# A helical minibinder against a DksA C4-type domain protein

The surface this binder covers is built from helices of a bacterial DksA C4-type domain-containing protein. It is a strip of mostly aliphatic side chains, bordered by both acidic and basic residues.

The target sequence is: MMANPAWKPPLLRKGKEVAELLEAVLWGKEVDLACLPAPASPGEDPELRLRSFLEQIDRAIKAFDTDQYGRCECCGVDLDHLAMDQQPWLARCPAHTGRWAS

The 72-residue starting binder is: SRRRRRRRSSRRRRRILIISIFTSIFRLVENEEELEWAWLKAMEILKSEEGDEEAAEEAAEEIIEEIAKKKR

Structure prediction before any mutation:
Amino acid sequence: MMANPAWKPPLLRKGKEVAELLEAVLWGKEVDLACLPAPASPGEDPELRLRSFLEQIDRAIKAFDTDQYGRCECCGVDLDHLAMDQQPWLARCPAHTGRWAS
Amino acid sequence: SRRRRRRRSSRRRRRILIISIFTSIFRLVENEEELEWAWLKAMEILKSEEGDEEAAEEAAEEIIEEIAKKKR
């Protein structure tokens, strides 16, 4: 199934929002982090969370150029379309999400 | 502790400069095509975190000029 280009504009807009949040955090401002993926642990550094999310978004954007968007970066299986509609930055299938070591 | 604060402050100021360049580029963008182009260029600057601040400023100036040309 071909990647849906309708996911790229929302992905780019999210990236802009995240970059603005990172700037605010670096200036020492309080920001609403509710739009971020859940942290790996409570109290994770907001700067690291935002930078990691920016890098995830960047990888997803670049995946359109290599026809890899919507596929697991670890194994290549197609990602669920409903999940992609809600989180267009997803890059891993459930088997590879959260360091499941089976 | 004061020496550690100075070192962190210098690296923090560099990161602030780079991200401010990043967001300044986005403030000039008016459509999704410009946003994609600006994103690709700005991420190159952001990922060169060990790069020279002067080089990053020069690259950003070129990107800003290119955006301005596209608006005319």

On the target, Ala19, Leu22, Leu26 and Trp27 lie beside the acidic Glu20 and Glu23, and the binder's first helix covers them. Its second helix crosses target Leu12, Gly15, Leu54, Ile57 and Ile61, a patch edged by Lys8, Arg13, Asp58, Lys62 and Asp65.

Nothing here was tested at the bench: the structures and all effects on binding are model predictions. Each variant is made from the best design so far and compared with it. Mutations always refer to the binder.

## 1. Ile16Leu/Leu35Phe/Glu36Tyr

In the first helix, Ile16 rests on target Leu26 and Trp27. In the second, Leu35 lies against target Leu12 and Arg13, while Glu36 touches Leu12 and forms a salt bridge with Lys8, close to the like-charged Asp65.

The variant scores level with the starting design, which stays. Leu16 keeps the same partners, Phe35 meets target Leu12 and Lys16, and Tyr36 lies against Lys8 and Ile61 and hydrogen-bonds to Asp65. These contacts may just offset the loss of the salt bridges to target Lys8 and Arg13.

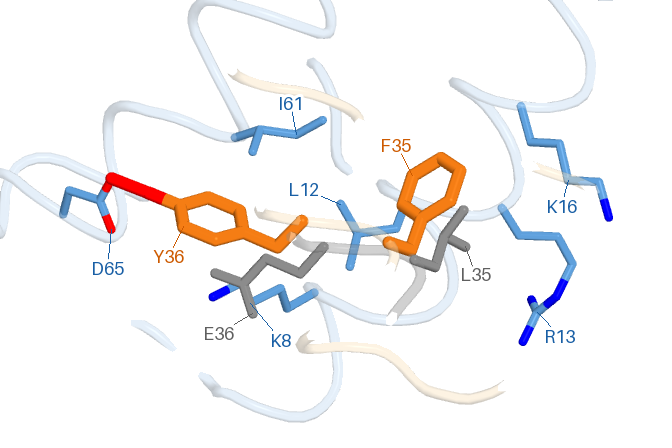
Glu36Tyr and Leu35Phe near target Lys8, Leu12, Lys16 and Asp65, with old side chains in gray, new ones in orange and target residues in blue. Dashes in these pictures mark polar contacts in a single prediction; a bond that most other predictions lack is treated as absent in the text.

## 2. Ile16Leu/Glu36Ser

The same exchange over target Leu26 and Trp27 now comes with a small side chain in place of Glu36, the partner of target Lys8.

No change in affinity is predicted, and neither mutation is kept. Leu16 again covers the same residues, and Ser36 hydrogen-bonds to Lys8. Position 36 apparently can do without a negative charge.

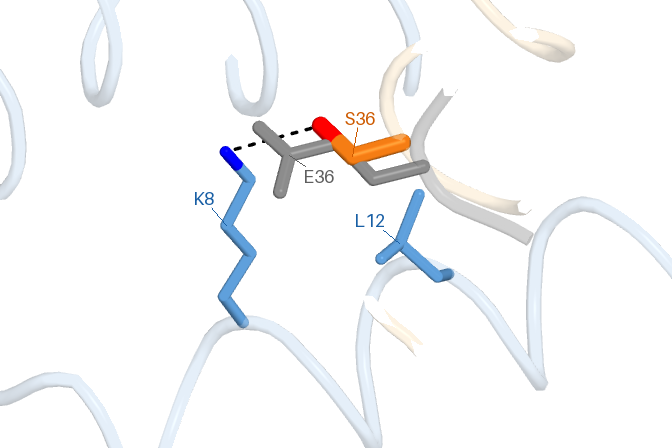
Glu36Ser beside target Lys8 and Leu12.

## 3. Phe22Tyr/Leu35Met/Glu49Gln

Phe22 sits against target Ala19, Leu35 against Leu12 and Arg13, and the loop residue Glu49 only grazes Arg51.

Together the mutations are expected to hurt, and they are dropped. The complex cannot be modelled reliably, so there are no new contacts to read. A hydroxyl near a nonpolar surface or a more flexible side chain at 35 could be responsible.

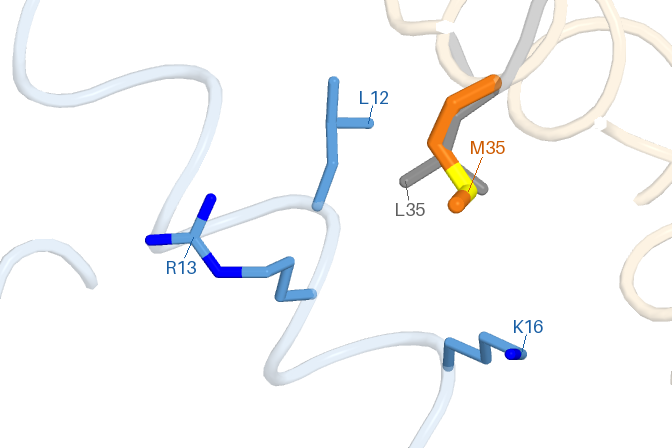
Leu35Met with target Leu12, Arg13 and Lys16.

## 4. Phe26Gly/Trp39Asn

Phe26 leans on target Lys16. Trp39 lies among target Leu12, Gly15, Leu54, Ile57 and Ile61, and both contacts and hydrogen-bonds to Asp58.

The predicted loss is large, with no trustworthy binding mode. Asparagine is probably too small and polar to fill the tryptophan's pocket, while glycine removes a side chain and tends to destabilize a helix. Either could account for the result.

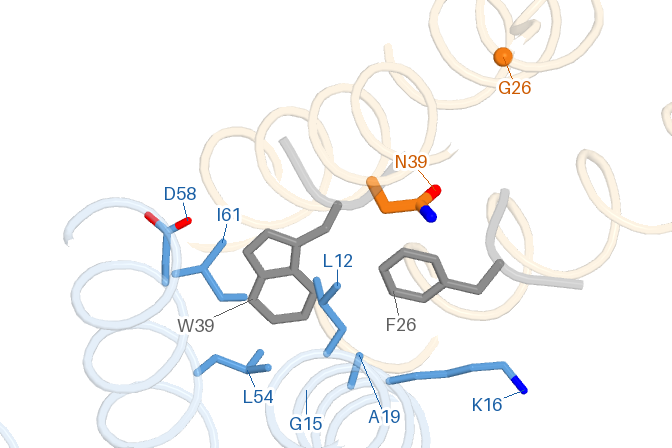
Trp39Asn and Phe26Gly, laid onto the earlier design's pose, among target Leu12, Gly15, Lys16, Leu54, Asp58 and Ile61.

## 5. Ile16Arg/Thr23Val/Glu32Asp

Ile16 covers target Leu26 and Trp27. Thr23 touches target Ala19, Glu20 and Glu23, hydrogen-bonding to the last, and Glu32 sits on Pro9 and pairs with Arg13.

This variant scores above the start and becomes the best design so far. Arg16 still lies on Leu26 and Trp27, Val23 keeps the packing without the hydrogen bond, and Asp32 retains both partners. Binder Arg27 gains a salt bridge to target Glu20, and Phe26 now reaches Ala19 as Phe22 leaves it.

Arginine can stack on a tryptophan while keeping its charge in water, and valine may suit Ala19 better than threonine does. Both are plausible contributions, but neither is isolated.

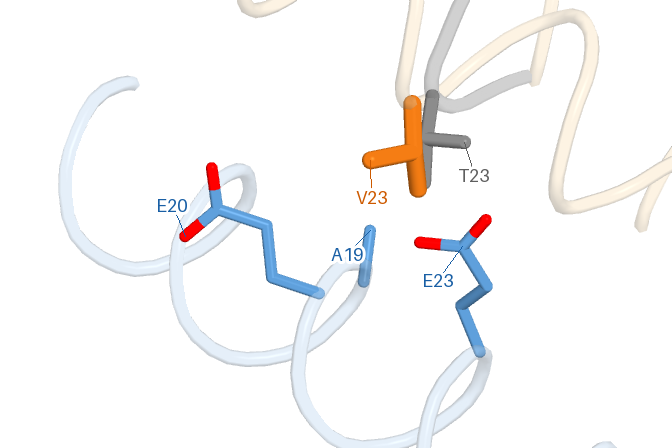
Thr23Val against target Ala19, Glu20 and Glu23.

## 6. Arg27His/Glu49Gln

Arg27 now bridges to both Glu20 and Glu23 of the target, and Glu49 brushes Arg51.

The pair is expected to reduce affinity and is set aside. His27 makes only a hydrogen bond to Glu20, Gln49 has no lasting contact, and binder Leu46 loses a backbone hydrogen bond to Arg51. A shorter, mostly neutral histidine is probably a poor partner for two carboxylates, though Glu49Gln may contribute too.

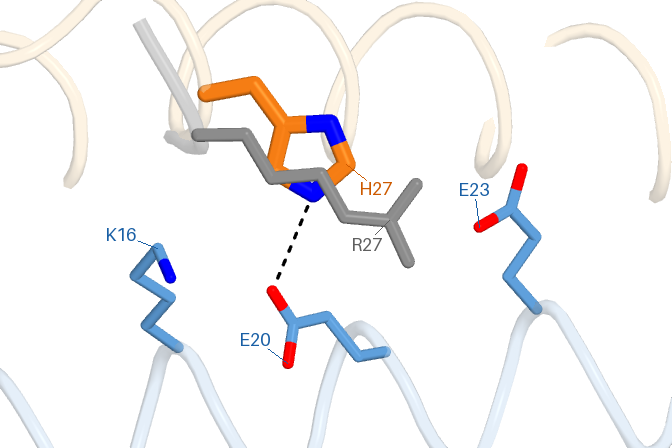
Arg27His near target Lys16, Glu20 and Glu23.

## 7. Arg7Ser/Leu17Ala/Ile67Val

Arg7, in the N-terminal loop, and Ile67, in the third helix, make no persistent contact with the target. Leu17, in the first helix, just reaches target Trp27.

The result is a predicted loss. None of the new residues holds a contact, and so small a change at the interface does little to explain it. Trimming two hydrophobic side chains may loosen the binder's own fold.

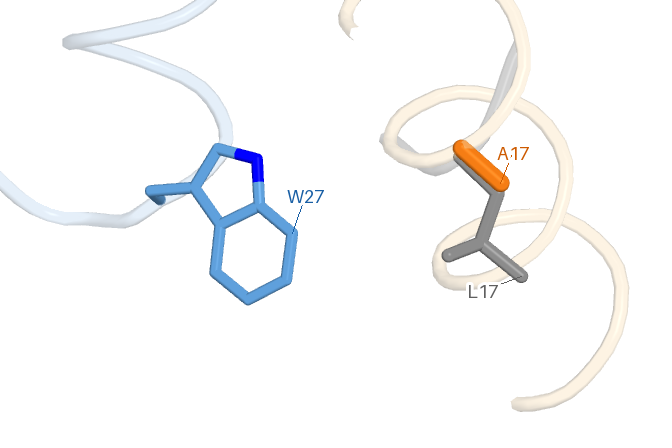
Leu17Ala beside target Trp27.

## 8. Lys47Ile/Ser48Gln/Glu49Ser

Lys47, at the end of the second helix, pairs with target Asp58 and sits near Lys62. Ser48 and Glu49, in the following loop, skim target Arg51.

This variant scores far below the best design so far. Ile47 hardly reaches Lys62, Gln48 is out of contact, and Ser49 still skims Arg51. Binder Glu50 gains a salt bridge to Arg51 but approaches target Glu55, while the distant Arg27–Glu20 and Asp32–Arg13 binder–target pairs break. Losing the charge opposite Asp58 is a likely cost, perhaps compounded by a shift of the whole binder.

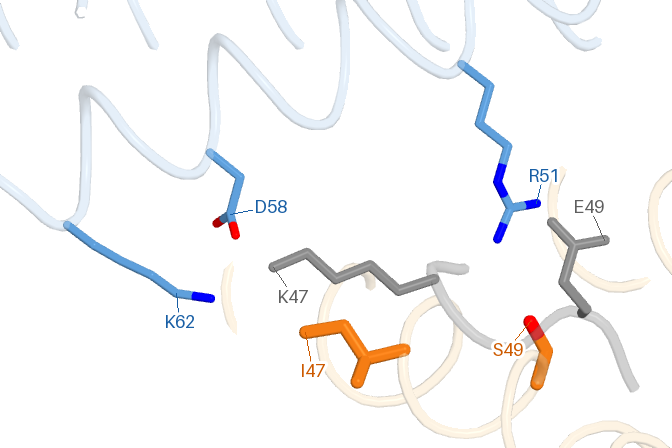
Lys47Ile and Glu49Ser with target Arg51, Asp58 and Lys62.

## 9. Arg12Gln/Val23Thr/Phe26Trp

Arg12 lies on target Leu26 and pairs with Glu47. Val23 covers Ala19, Glu20 and Glu23, and Phe26 covers Lys16 and Ala19.

These mutations are expected to hurt. Gln12 keeps only faint contact with its partners, Thr23 recovers the hydrogen bond to Glu23, and Trp26 touches the same residues as the phenylalanine. Binder Arg27 loses its bridge to Glu20, which was also absent with threonine at the start. The loss of charge pairs may outweigh the restored hydrogen bond.

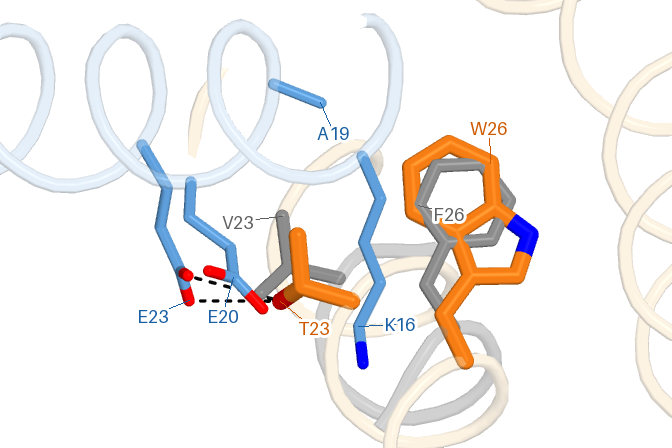
Val23Thr and Phe26Trp over target Lys16, Ala19, Glu20 and Glu23.

## 10. Arg15Lys/Ile19Leu/Phe26Met

Arg15 pairs with target Glu47, near Arg51. Ile19 nestles among target Ala19, Leu22, Glu23 and Leu26, and Phe26 spans Lys16 and Ala19.

Conservative as they are, the changes bring a predicted loss. Lys15 misses Glu47, Leu19 keeps only Leu22 and Leu26, and Met26 contacts Lys16, with a backbone hydrogen bond, but leaves Ala19. Binder Ser20 also loses a hydrogen bond to Trp27. Side-chain shape seems to matter along this helix, beyond charge or hydrophobicity alone.

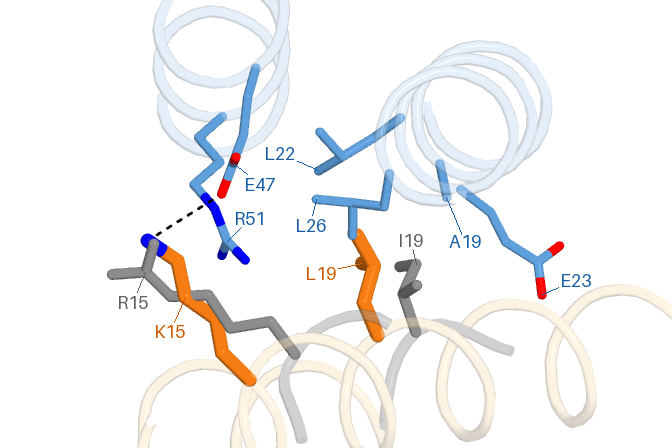
Ile19Leu and Arg15Lys with target Ala19, Leu22, Leu26, Glu47 and Arg51.

## 11. Arg16Ser/Phe26His/Glu36Arg

Arg16 covers target Leu26 and Trp27, Phe26 covers Lys16 and Ala19, and Glu36 pairs with Lys8 while touching Leu12.

Affinity is expected to fall sharply, and no dependable pose emerges. Serine is probably too short to cover Trp27, histidine is more polar than phenylalanine, and arginine at 36 would face a positive lysine. Their separate costs are unknown.

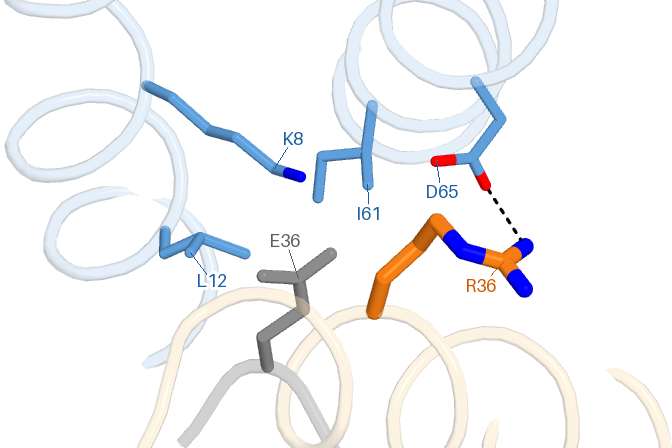
Glu36Arg near target Lys8, Leu12, Ile61 and Asp65.

## 12. Glu36Lys/Met43Ile

Glu36, opposite target Lys8, changes along with Met43, which lies against target Asp58.

The variant scores far below the best design so far, and its placement on the target is uncertain. Tyrosine and serine were tolerated at 36, whereas both variants with a positive residue there fare badly, which suggests repulsion from Lys8. The branched isoleucine may also fit poorly at 43.

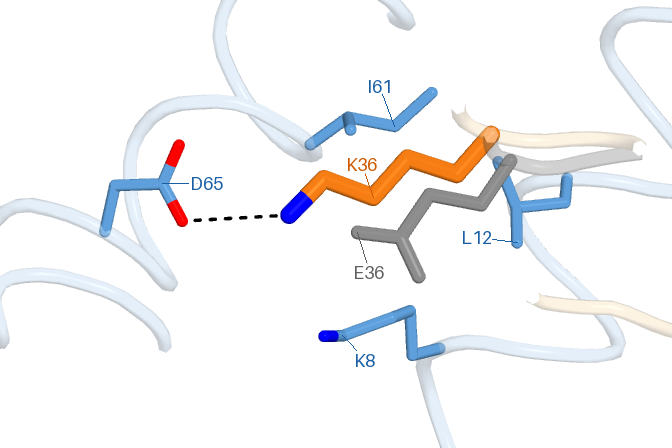
Glu36Lys with target Lys8, Leu12, Ile61 and Asp65.

## 13. Phe26Leu/Lys47Arg

Phe26 contacts target Lys16 and Ala19, and Lys47 holds the salt bridge to Asp58.

A loss is predicted, so both original residues stay. Arg47 bridges to Glu55 as well as Asp58, but binder Leu46 loses its backbone bond to Arg51. Leu26 touches only Lys16, with binder Phe22 moving onto Ala19 and Leu54. The missing ring at 26 may cost more than the extra salt bridge returns.

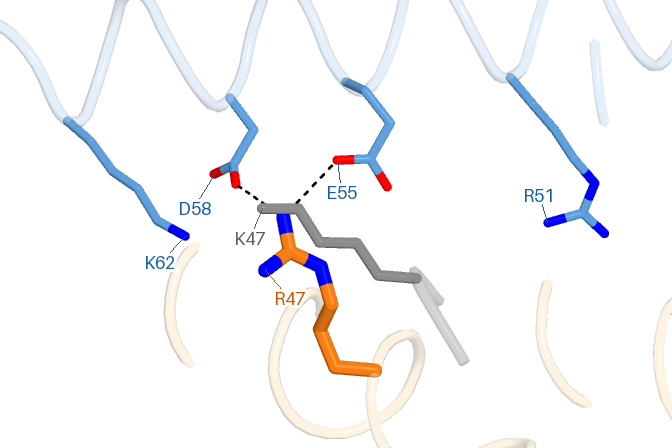
Lys47Arg among target Arg51, Glu55, Asp58 and Lys62.

## 14. Leu40Arg/Glu53Pro

Leu40, in the second helix, now makes only glancing contact with target Lys62. Glu53, near the beginning of the third helix, has no regular partner on the target.

The pair is expected to enhance affinity, and this becomes the best design so far. Arg40 forms a salt bridge with target Asp65, despite the nearby Lys8, and binder Arg15 gains contact with Leu26. An underused hydrophobic position has thus found a charged partner. Pro53 stays clear of the target, but proline often suits a helix's first turn, so it may share the credit.

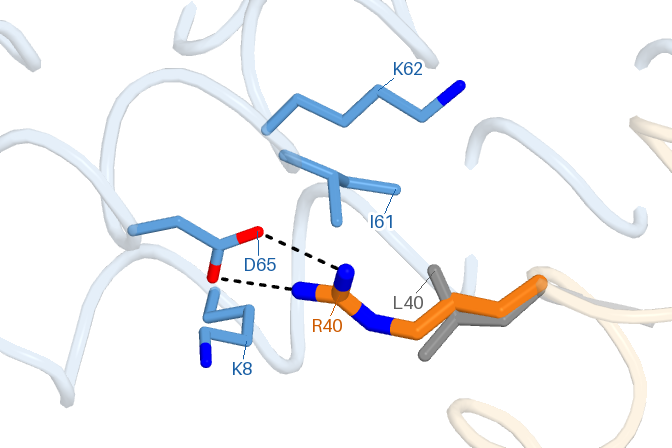
Leu40Arg with target Lys8, Ile61, Lys62 and Asp65.

## 15. Arg3Pro/Ser9Ala/Lys47Arg

Arg3 and Ser9 lie in the N-terminal loop without stable target contacts, and Lys47 pairs with target Asp58.

The variant scores about the same and is not carried forward. The loop residues remain free, and Arg47 keeps the bridge to Asp58. Either positive residue seems to serve, which points to Phe26Leu as the likelier cost in variant 13.

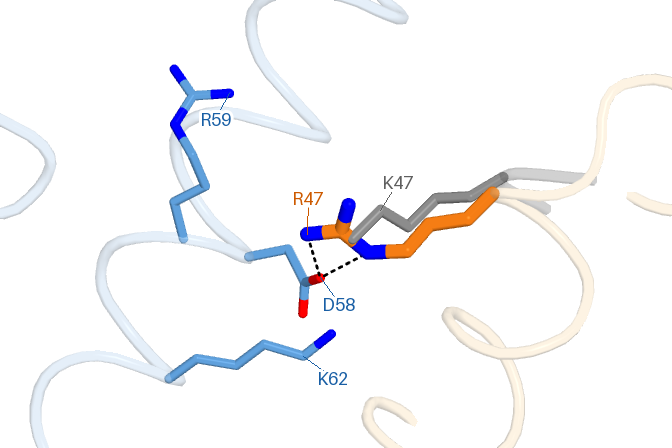
Lys47Arg beside target Asp58, Arg59 and Lys62.

## 16. Arg4Ser/Trp37Glu

Neither Arg4, in the loop, nor Trp37, in the second helix, stays in contact with the target.

The pair is expected to hurt badly. The new residues make no lasting contacts either, yet binder Arg15 leaves target Leu26, Ile19 leaves Ala19, and Leu46 loses its bond to Arg51. The cause appears indirect: Trp37 may help support the binder's fold.

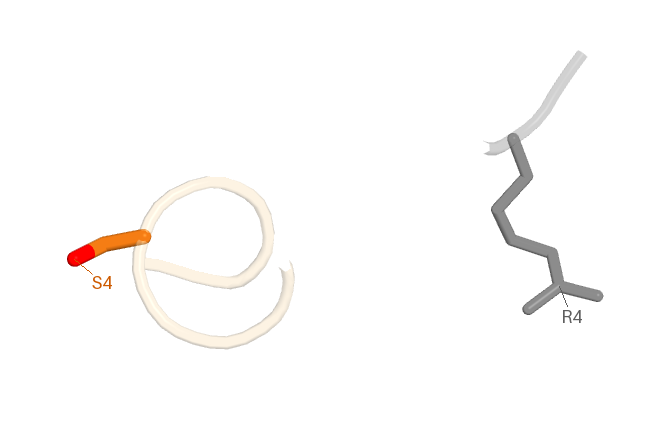
Arg4Ser, with the old binder laid onto the new pose and no target residue close enough to draw.

## The final design

The best design overall is variant 14, carrying Ile16Arg/Thr23Val/Glu32Asp/Leu40Arg/Glu53Pro. It scores far above the start, and its interface is predicted with confidence.

Its sequence is: SRRRRRRRSSRRRRRRLIISIFVSIFRLVENDEELEWAWRKAMEILKSEEGDPEAAEEAAEEIIEEIAKKKR

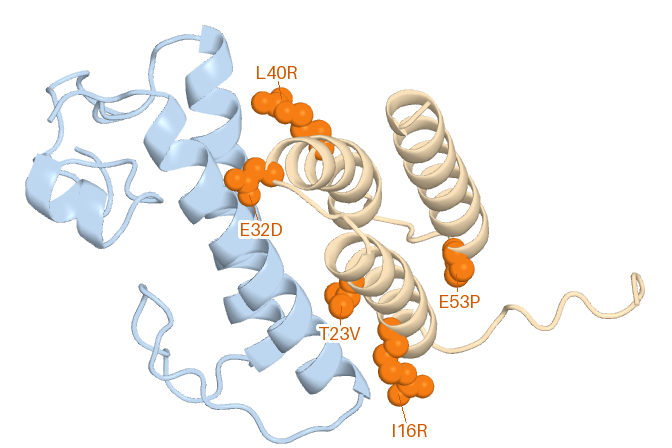
The final complex, with the target in pale blue, the binder in pale orange and side chains that differ from the start as orange spheres.

## What this target wants

The predictions favor a closely fitted hydrophobic center, although mutations always came in groups and single-position preferences remain inferences. On the second helix, Trp39 fills the pocket around target Gly15, flanked by Leu35 and Met43. On the first, Ile19, Val23 and Phe26 surround target Ala19, and every variant that replaced Phe26 lost ground. Position 16 appears to need enough bulk to cover target Leu26 and Trp27, as arginine has.

Around that center, the models favor complementary charge: Arg15 for target Glu47, Arg27 for Glu20, Arg40 for Asp65, and lysine or arginine at 47 for Asp58. Binder Asp32 and Glu44 answer target Arg13 and Lys62. Position 36, facing target Lys8, accepts glutamate, serine or tyrosine.

The predictions argue against a positive charge at 36, small or polar replacements for the central aromatics, and stripping the charge from 12, 27 or 47. They also suggest caution with hydrophobic residues such as Trp37, which may hold the binder in shape without touching the target.